The target surface covered by the binder was a largely hydrophobic patch, built from helices and neighboring loops and edged with charged side chains. It belonged to a PRELI/MSF1 domain-containing protein from the Colletotrichum gloeosporioides species complex, and the binder was a 67-residue minibinder. However plausible, the structures and binding effects described here were computed, not measured.

Target sequence: MKVFSNAVTFEYSWEEVSTANWRKYCPWNDKSSHVVAVDTLARSVDPATGILRTERLITCKQSPPDWLKPIFGDGSNSQVFETSYVDSANKTVTMVSQNLTLTNLVSVQETVVYKPISAHKTLFAQEAQITALCGGWQKIKNKIEDTLVTRFSDNAIKGKEGFETVLAMSRRAFECERQQGSMREGMAA

Starting binder: MTAMEFFLKFRESYEFKDEEDRKYFDNVENLLKDIADYSEEKQFNFLYFVFTRSKRKDAYLKFKREQ

The predicted pose of the binder on its target:
């Protein structure tokens, strides 16, 4: 088993980040092009806590590197089950993901948390646990785990860039609406 | 016969359709070299695993029966 960990500070409020997080799979975010479908399977609110729980099936199209194709086969779509918890009272978003495909070969569990640091800063914390499960060939399992950790690292860099673009666009759109609203209020007075 | 000798005989007997077949066999050979210090049983189990999970399964099983 190998663990990937990453932490990033976004110069945006928790409200901005949590709102933008629902839009990260939008077609104009080119850093998520490997995601080909997102299906919401269930959504509920816990009446005691107000926590919004959302279950999603995420379909990805990522080919394994050529040297791993004997292990993983010819690249079919992979599927990931994601459960998200939005706790507005405590300003926390938690997302837990698990692979549903190739489970006899690899187990990948990812946890992502968004928490406020301040009124204008949000912590993004990410951890992935990667376990190669195929055969008794420890040297090959180590190479698989190392390769997947590198992929998480590369995807984290691209993901941060793409999400910052989403955040910047969301902020510009909000500022435009606020100025338009202020102009209308002035005109009405 | 060793797992590597078995693999090389199978490779020689296999009719490649395209470059993807050549890459697949090259990649299996390299992975087999990584575990060359393992028992022959483990090396044969590896060959069984990778070929029975590919579209080359029927050819592999036929070749194995004929040995």
């Amino acid at each position: 088993m190998k663990v990937f960990s990453n932490a990033v500070t976004f110069e945006y409020s928790w409200e901005e980040v949590s709102t933008a997080n629902w839009r990260k799979y939008c077609p104009w975010n080119d850093k998520s092009s490997h995601v080909v479908a997102v299906d919401t399977l269930a959504r509920s609110v816990d009446p005691a806590t107000g926590i919004l729980r959302t279950e999603r099936l995420i379909t990805c199209k990522q080919s394994p590197p050529d040297w791993l194709k004997p292990i993983f086969g010819d690249g079919s779509n992979s599927q990931v089950f994601e459960t998200s918890y939005v706790d507005s009272a405590n300003k926390t978003v938690t997302m837990v993901s698990q692979n549903l495909t190739l489970t006899n070969l690899v187990s990948v569990q990812e946890t992502v948390v968004y928490k406020p640091i301040s009124a204008h800063k949000t912590l993004f914390a990410q951890e992935a646990q990667i376990t190669a499960l195929c055969g008794g060939w420890q040297k090959i399992k180590n190479k698989i785990e190392d390769t997947l950790v590198t992929r998480f690292s590369d995807n984290a860099i691209k993901g941060k860039e793409g999400f910052e673009t989403v955040l910047a666009m969301s902020r510009r759109a909000f500022e435009c609406e606020r100025q338009q609203g202020s102009m209308r209020e002035g005109m009405a007075a | 016969m060793t797992a590597m000798e078995f693999f090389l005989k199978f490779r020689e007997s296999y009719e490649f359709k395209d470059e993807e077949d050549r890459k697949y066999f090259d990649n299996v050979e390299n992975l087999l070299k990584d575990i060359a210090d393992y028992s022959e049983e483990k090396q044969f189990n590896f060959l069984y695993f990778v070929f029975t999970r590919s579209k080359r399964k029927d050819a592999y099983l036929k070749f194995k029966r004929e040995q």

At the start, binder helix 2 lay against target Trp67 and Pro70, with its Leu31 also reaching target Ile71 and Ile140. The following loop met target Trp137 and Lys139, and helix 3 set two phenylalanines against the same tryptophan. Each trial made two swaps in the parent, meaning the best binder so far.

## Trial 1: D37Q and Y38S

The loop swaps D37Q and Y38S lowered predicted affinity. Binder Asp37 had formed a salt bridge with target Lys139, while binder Tyr38 had rested on target Trp137 and Lys139 and hydrogen-bonded to the backbone of Gln138 and Lys139. Neither replacement held a steady contact, and the binder shifted. Either loss could have mattered, and the starting design remained the parent.

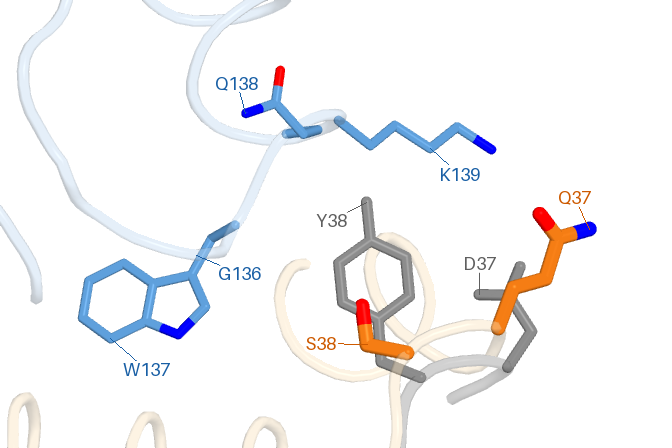
Y38S and D37Q beside target Trp137, Gln138 and Lys139, with old side chains gray, new ones orange and target residues blue. These views use one predicted model apiece and draw its polar contacts as dashes; the text goes by what most predictions agree on, which may be fewer bonds.

## Trial 2: Y24F and N45E

With Y24F in helix 2 and N45E in helix 3, predicted affinity was higher. Binder Phe24, lacking the tyrosine hydroxyl, still lay against target Pro70, and position 45 still only grazed target Trp137. Binder Leu31 even lost touch with target Ile140, so the contacts did not explain the gain. Both swaps were carried forward.

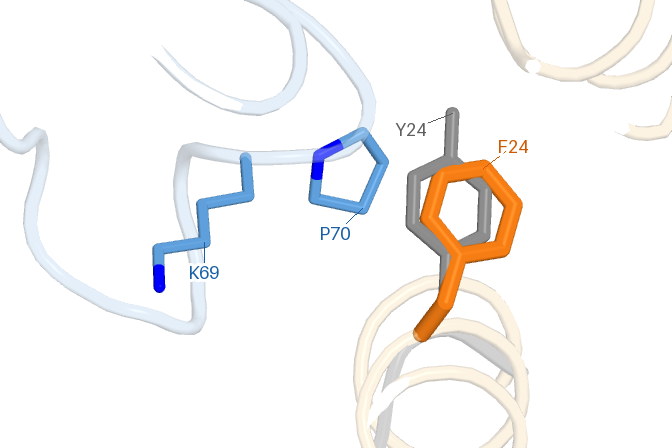
Y24F beside target Lys69 and Pro70.

## Trial 3: L31H and V50A

Predicted affinity was far lower after L31H and V50A. In the parent, binder Leu31 had touched target Trp67 and Pro70, and binder Val50 had met that proline from helix 3. The variant could not be placed reliably. A polar histidine and a smaller alanine may each have weakened the hydrophobic packing.

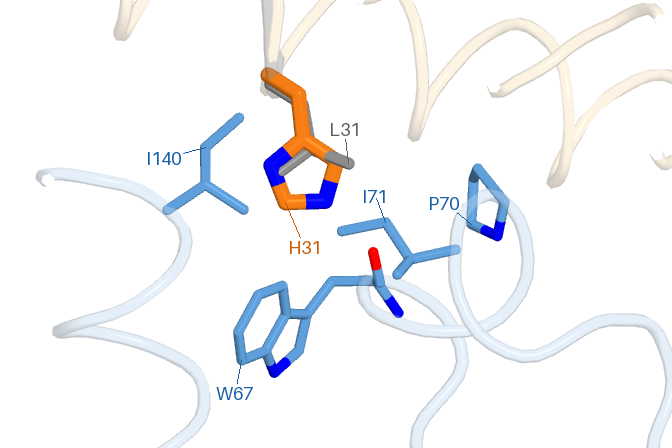
L31H laid onto the parent's pose, with target Trp67, Pro70, Ile71 and Ile140.

## Trial 4: V28I and Y38W

Pairing V28I with Y38W gave much lower predicted affinity. Binder Val28, in helix 2, had sat against target Pro70, and binder Tyr38 against target Trp137 and Lys139. Both swaps added bulk where contact already existed, so crowding was a possible cause, but no trustworthy arrangement emerged to confirm it.

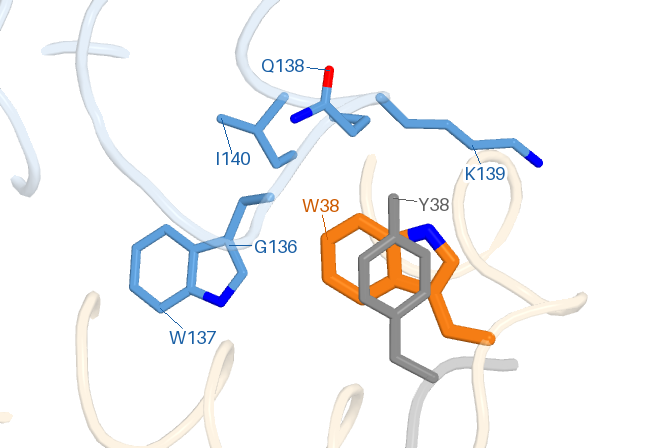
Y38W near target Trp137, Gln138 and Lys139.

## Trial 5: E45L and R53K

E45L and R53K, both in helix 3, left predicted affinity far below the parent's. Binder Arg53 had hydrogen-bonded to the backbone of target Ile71 and leaned on target Leu105; lysine only brushed target Pro70 and Ile71. Binder position 45 stayed marginal. This suggested that positive charge alone could not replace arginine's reach and hydrogen bonding, though E45L may have contributed.

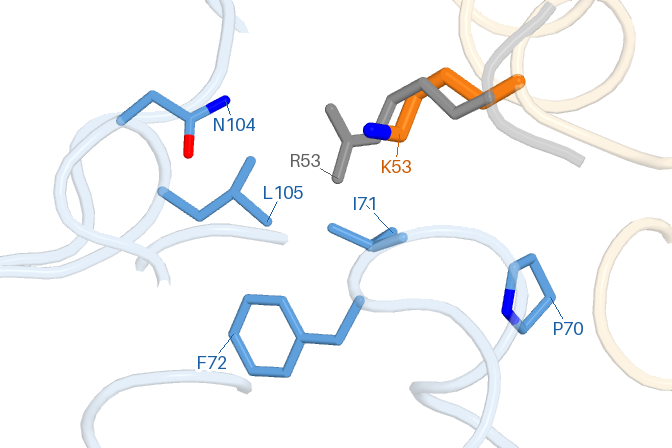
R53K near target Pro70, Ile71 and Leu105.

## Trial 6: L31R and E45Y

The variant carrying L31R and E45Y had far lower predicted affinity, and its position on the target was uncertain. Arginine introduced a charge where binder Leu31 had met nonpolar target Trp67 and Pro70, and burying an unpaired charge is usually costly. The effect of tyrosine at the peripheral position 45 could not be separated.

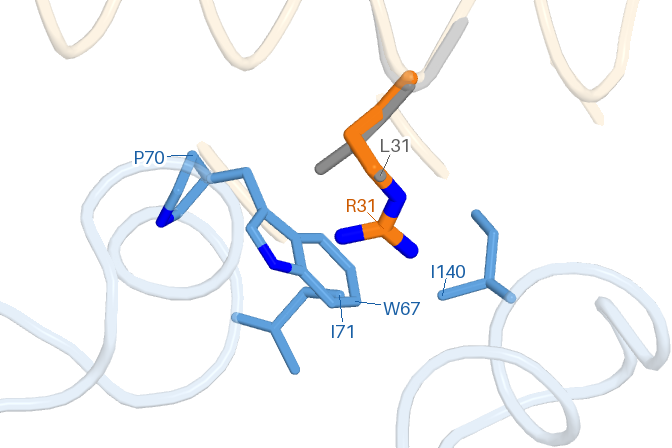
L31R overlaid on the parent's pose, beside target Trp67, Pro70 and Ile71.

## Trial 7: F24A and F46N

Predicted affinity fell steeply with F24A and F46N. Binder Phe24 had covered target Pro70, and binder Phe46, in helix 3, had pressed against target Trp137 and Ile140. No dependable complex was predicted, plausibly because removing both rings stripped too much hydrophobic surface from the two contacting helices.

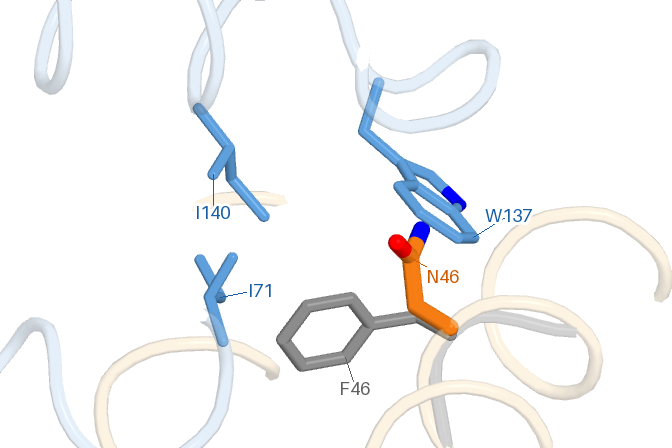
F46N laid onto the parent's pose, with target Ile71, Trp137 and Ile140.

## Trial 8: L31V and Y38W

Together, L31V and Y38W made predicted affinity much lower. The new contacts could not be assigned with confidence. Valine, shorter than leucine and less suited to a helix, may have fallen short of target Trp67 and Pro70. Alternatively, tryptophan may have fitted poorly beside target Trp137, as trial 4 also allowed.

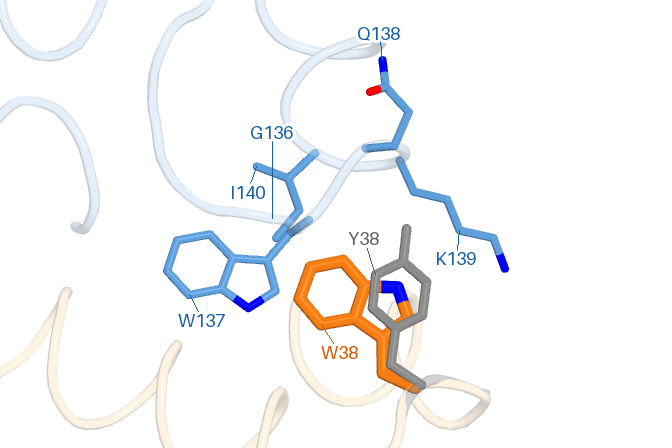
Y38W superimposed on the parent's pose, near target Trp137 and Lys139.

## Trial 9: Y38K and E45M

Far lower predicted affinity followed Y38K and E45M. The binder found no convincing placement. Lysine removed the ring that had rested on target Trp137 and put a positive charge near target Lys139, while methionine removed a negative charge from helix 3. Repulsion was therefore one possible explanation.

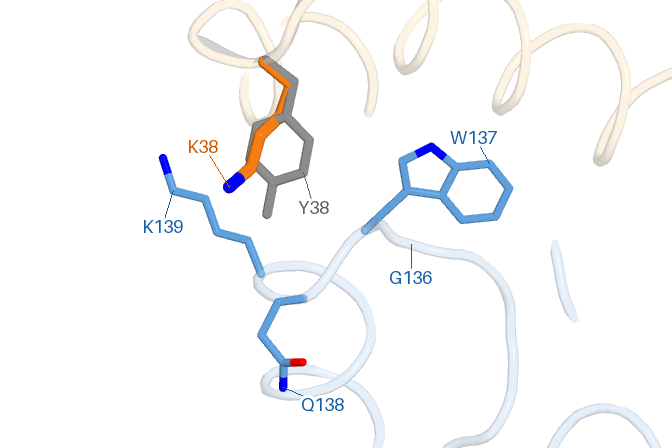
Y38K laid onto the parent's pose, beside target Trp137 and Lys139.

## Trial 10: Y38D and Y60F

Y38D and Y60F raised predicted affinity. Binder Asp38 gave up the tyrosine's packing and hydrogen bonds and only skimmed target Trp137; position 60, in helix 4, had no steady target contact before or after. Elsewhere, binder Leu31 regained target Ile140, and binder Phe46 reached target Ile71.

A more negative loop may have suited nearby target Lys139, consistent with the poorer results for variants carrying serine, tryptophan or lysine at 38. Neither swap was tested alone, however. Both joined Y24F and N45E in the new parent.

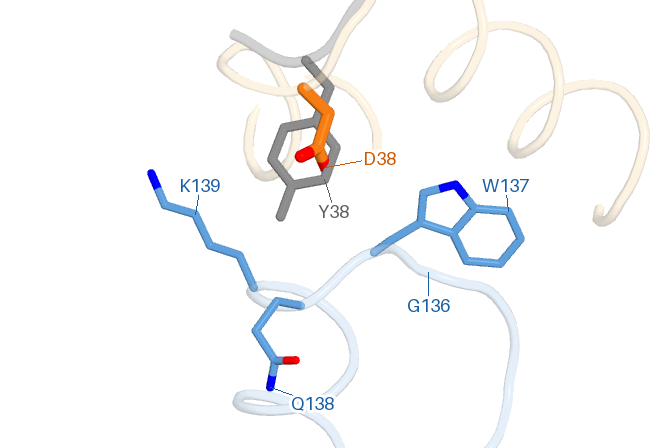
Y38D near target Trp137, Gln138 and Lys139.

## Trial 11: K42N and R53L

Against this parent, K42N and R53L gave far lower predicted affinity. Binder position 42, in helix 3, kept its hydrogen bond to target Trp137, made through the backbone. Binder Leu53 had no side-chain donor to bond with target Ile71, and binder Leu31 lost contact with target Pro70. The contacts thus pointed toward R53L, without isolating it.

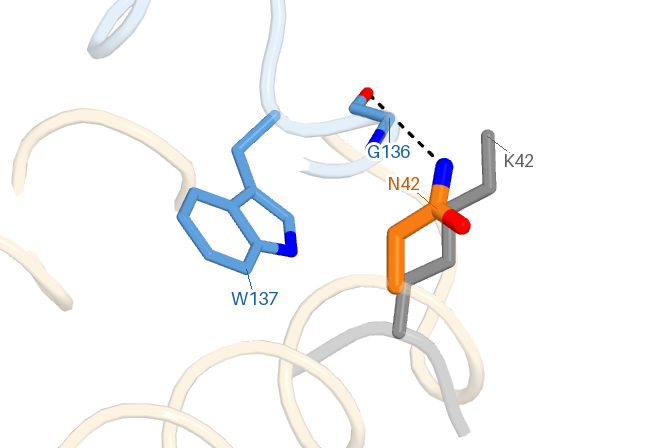
K42N beside target Gly136 and Trp137.

## Trial 12: E45Q and V50I

Predicted affinity was lower with E45Q and V50I. Binder Gln45, like the glutamate, hardly met target Trp137. The larger Ile50 kept target Pro70 and added target Ile71, but binder Phe46 lost its own contact with that isoleucine. The extra methyl group may have displaced a useful neighbor, although the lost charge at 45 could also have counted.

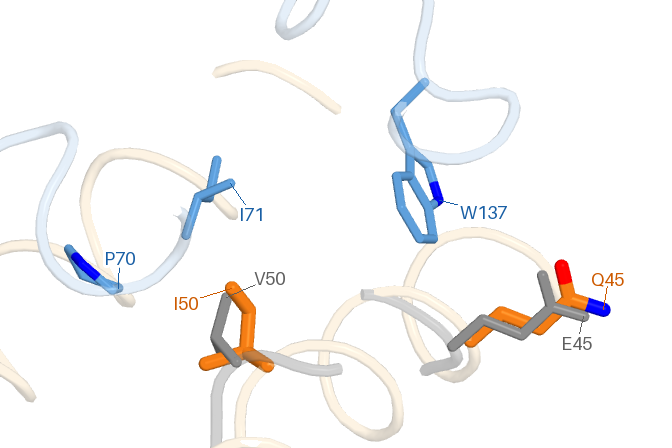
V50I and E45Q with target Pro70, Ile71 and Trp137.

## Trial 13: L31Y and D34R

The helix 2 swaps L31Y and D34R sharply lowered predicted affinity, leaving no reliable model of the complex. Binder Leu31 had nestled among target Trp67, Pro70 and Ile140, where tyrosine was perhaps too large. Binder Asp34 had formed a salt bridge with target Lys143, so arginine probably turned an attraction into a repulsion.

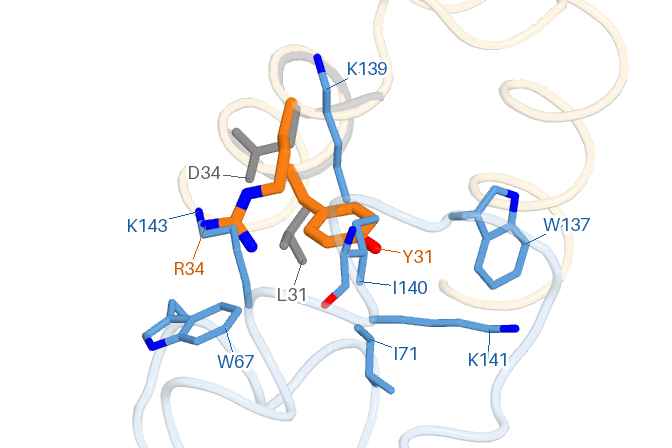
L31Y and D34R overlaid on the parent's pose, with target Trp67, Ile140 and Lys143.

## Trial 14: L31W and F49Y

After L31W and F49Y, predicted affinity was much lower. Binder Trp31 hydrogen-bonded to the backbone of target Trp67 and added target Ile71 and Lys143, but left Pro70. In helix 3, binder Tyr49 kept target Ile71 and Trp137 and bonded to the former's backbone, but lost Leu105. Binder Phe46 also lost target Ile71. The new hydrogen bonds apparently did not repay the disturbed packing.

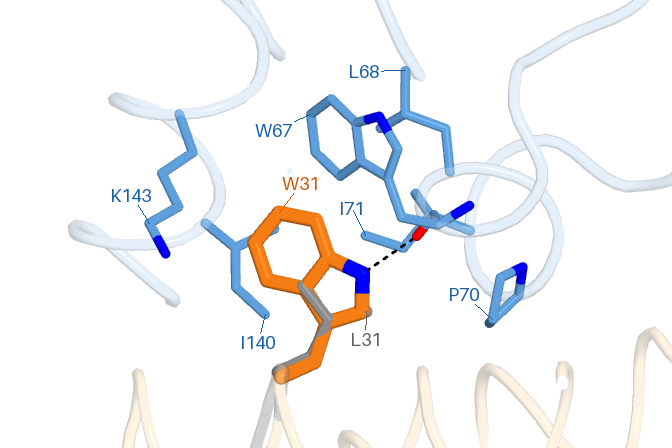
L31W among target Trp67, Pro70, Ile71, Ile140 and Lys143.

## Trial 15: F24P and F46L

F24P with F46L produced lower predicted affinity. Binder Pro24 scarcely reached target Pro70, which the phenylalanine had covered, and proline may also have strained helix 2. Binder Leu46 retained target Trp137 and Ile140 but not Ile71, suggesting that a smaller hydrophobic group did only part of the ring's job.

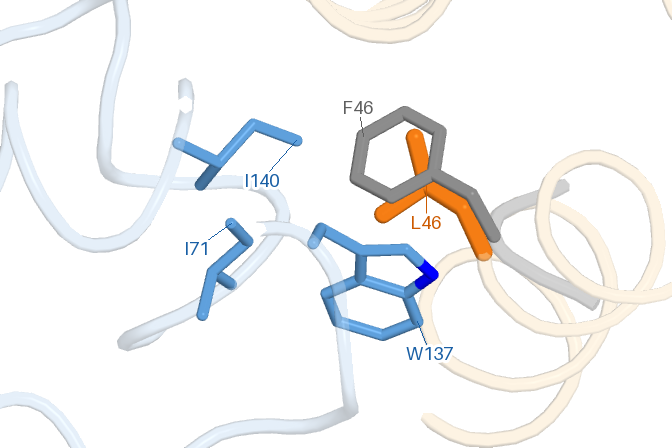
F46L beside target Ile71, Trp137 and Ile140.

## Trial 16: E20Y and R53E

Predicted affinity dropped with E20Y and R53E. Binder Glu20, in helix 2, had sat near the like charge of target Asp74; tyrosine removed that pairing but made no lasting contact. Binder Glu53 lost the hydrogen bond to target Ile71, which may have outweighed any relief. The contacts did not explain why this drop was smaller than those with lysine or leucine at 53.

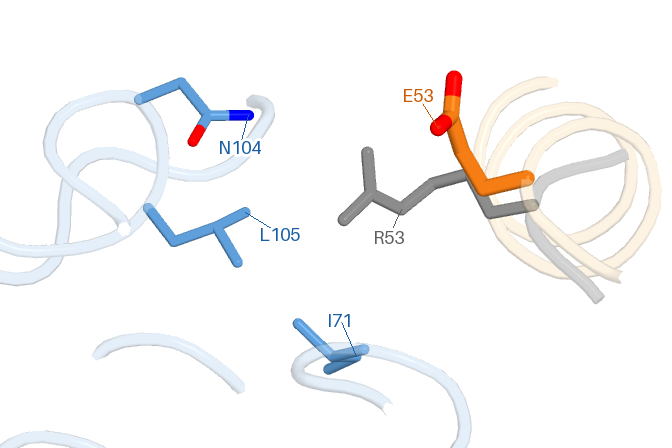
R53E near target Ile71, Asn104 and Leu105.

## The resulting design

The best design came from trial 10. It carried Y24F, Y38D, N45E and Y60F, had a confidently modelled interface, and showed far higher predicted affinity than the start.

Final binder: MTAMEFFLKFRESYEFKDEEDRKFFDNVENLLKDIADDSEEKQFEFLYFVFTRSKRKDAFLKFKREQ

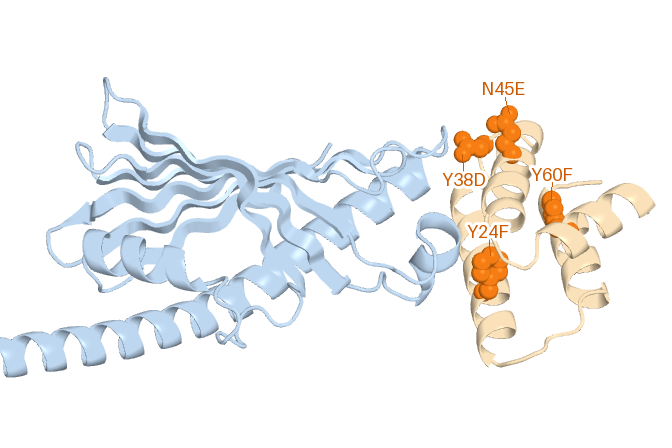
The whole final complex, with the target pale blue, the binder pale orange and side chains that differ from the start as orange spheres.

## What the predictions favored

The predictions favored a closely fitted hydrophobic center: binder Leu31 against target Trp67, Pro70 and Ile140, and binder Phe46 and Phe49 against target Ile71 and Trp137. Binder Phe24, Val28 and Val50 surrounded target Pro70. At the rim, they favored binder Arg53 bonding to the backbone of target Ile71, and aspartates at binder positions 34, 37 and 38 near target Lys143 and Lys139. The binder's Lys23, Asn27 and Ile35 also made contacts but were never varied.

Because swaps came in pairs, lessons about single positions remained inferences. The changes to avoid, by these predictions, were replacing binder Leu31 with anything smaller, bulkier or more polar, removing the rings at 24 and 46, enlarging the valines, giving up arginine at 53, and placing positive charge opposite the target's lysines.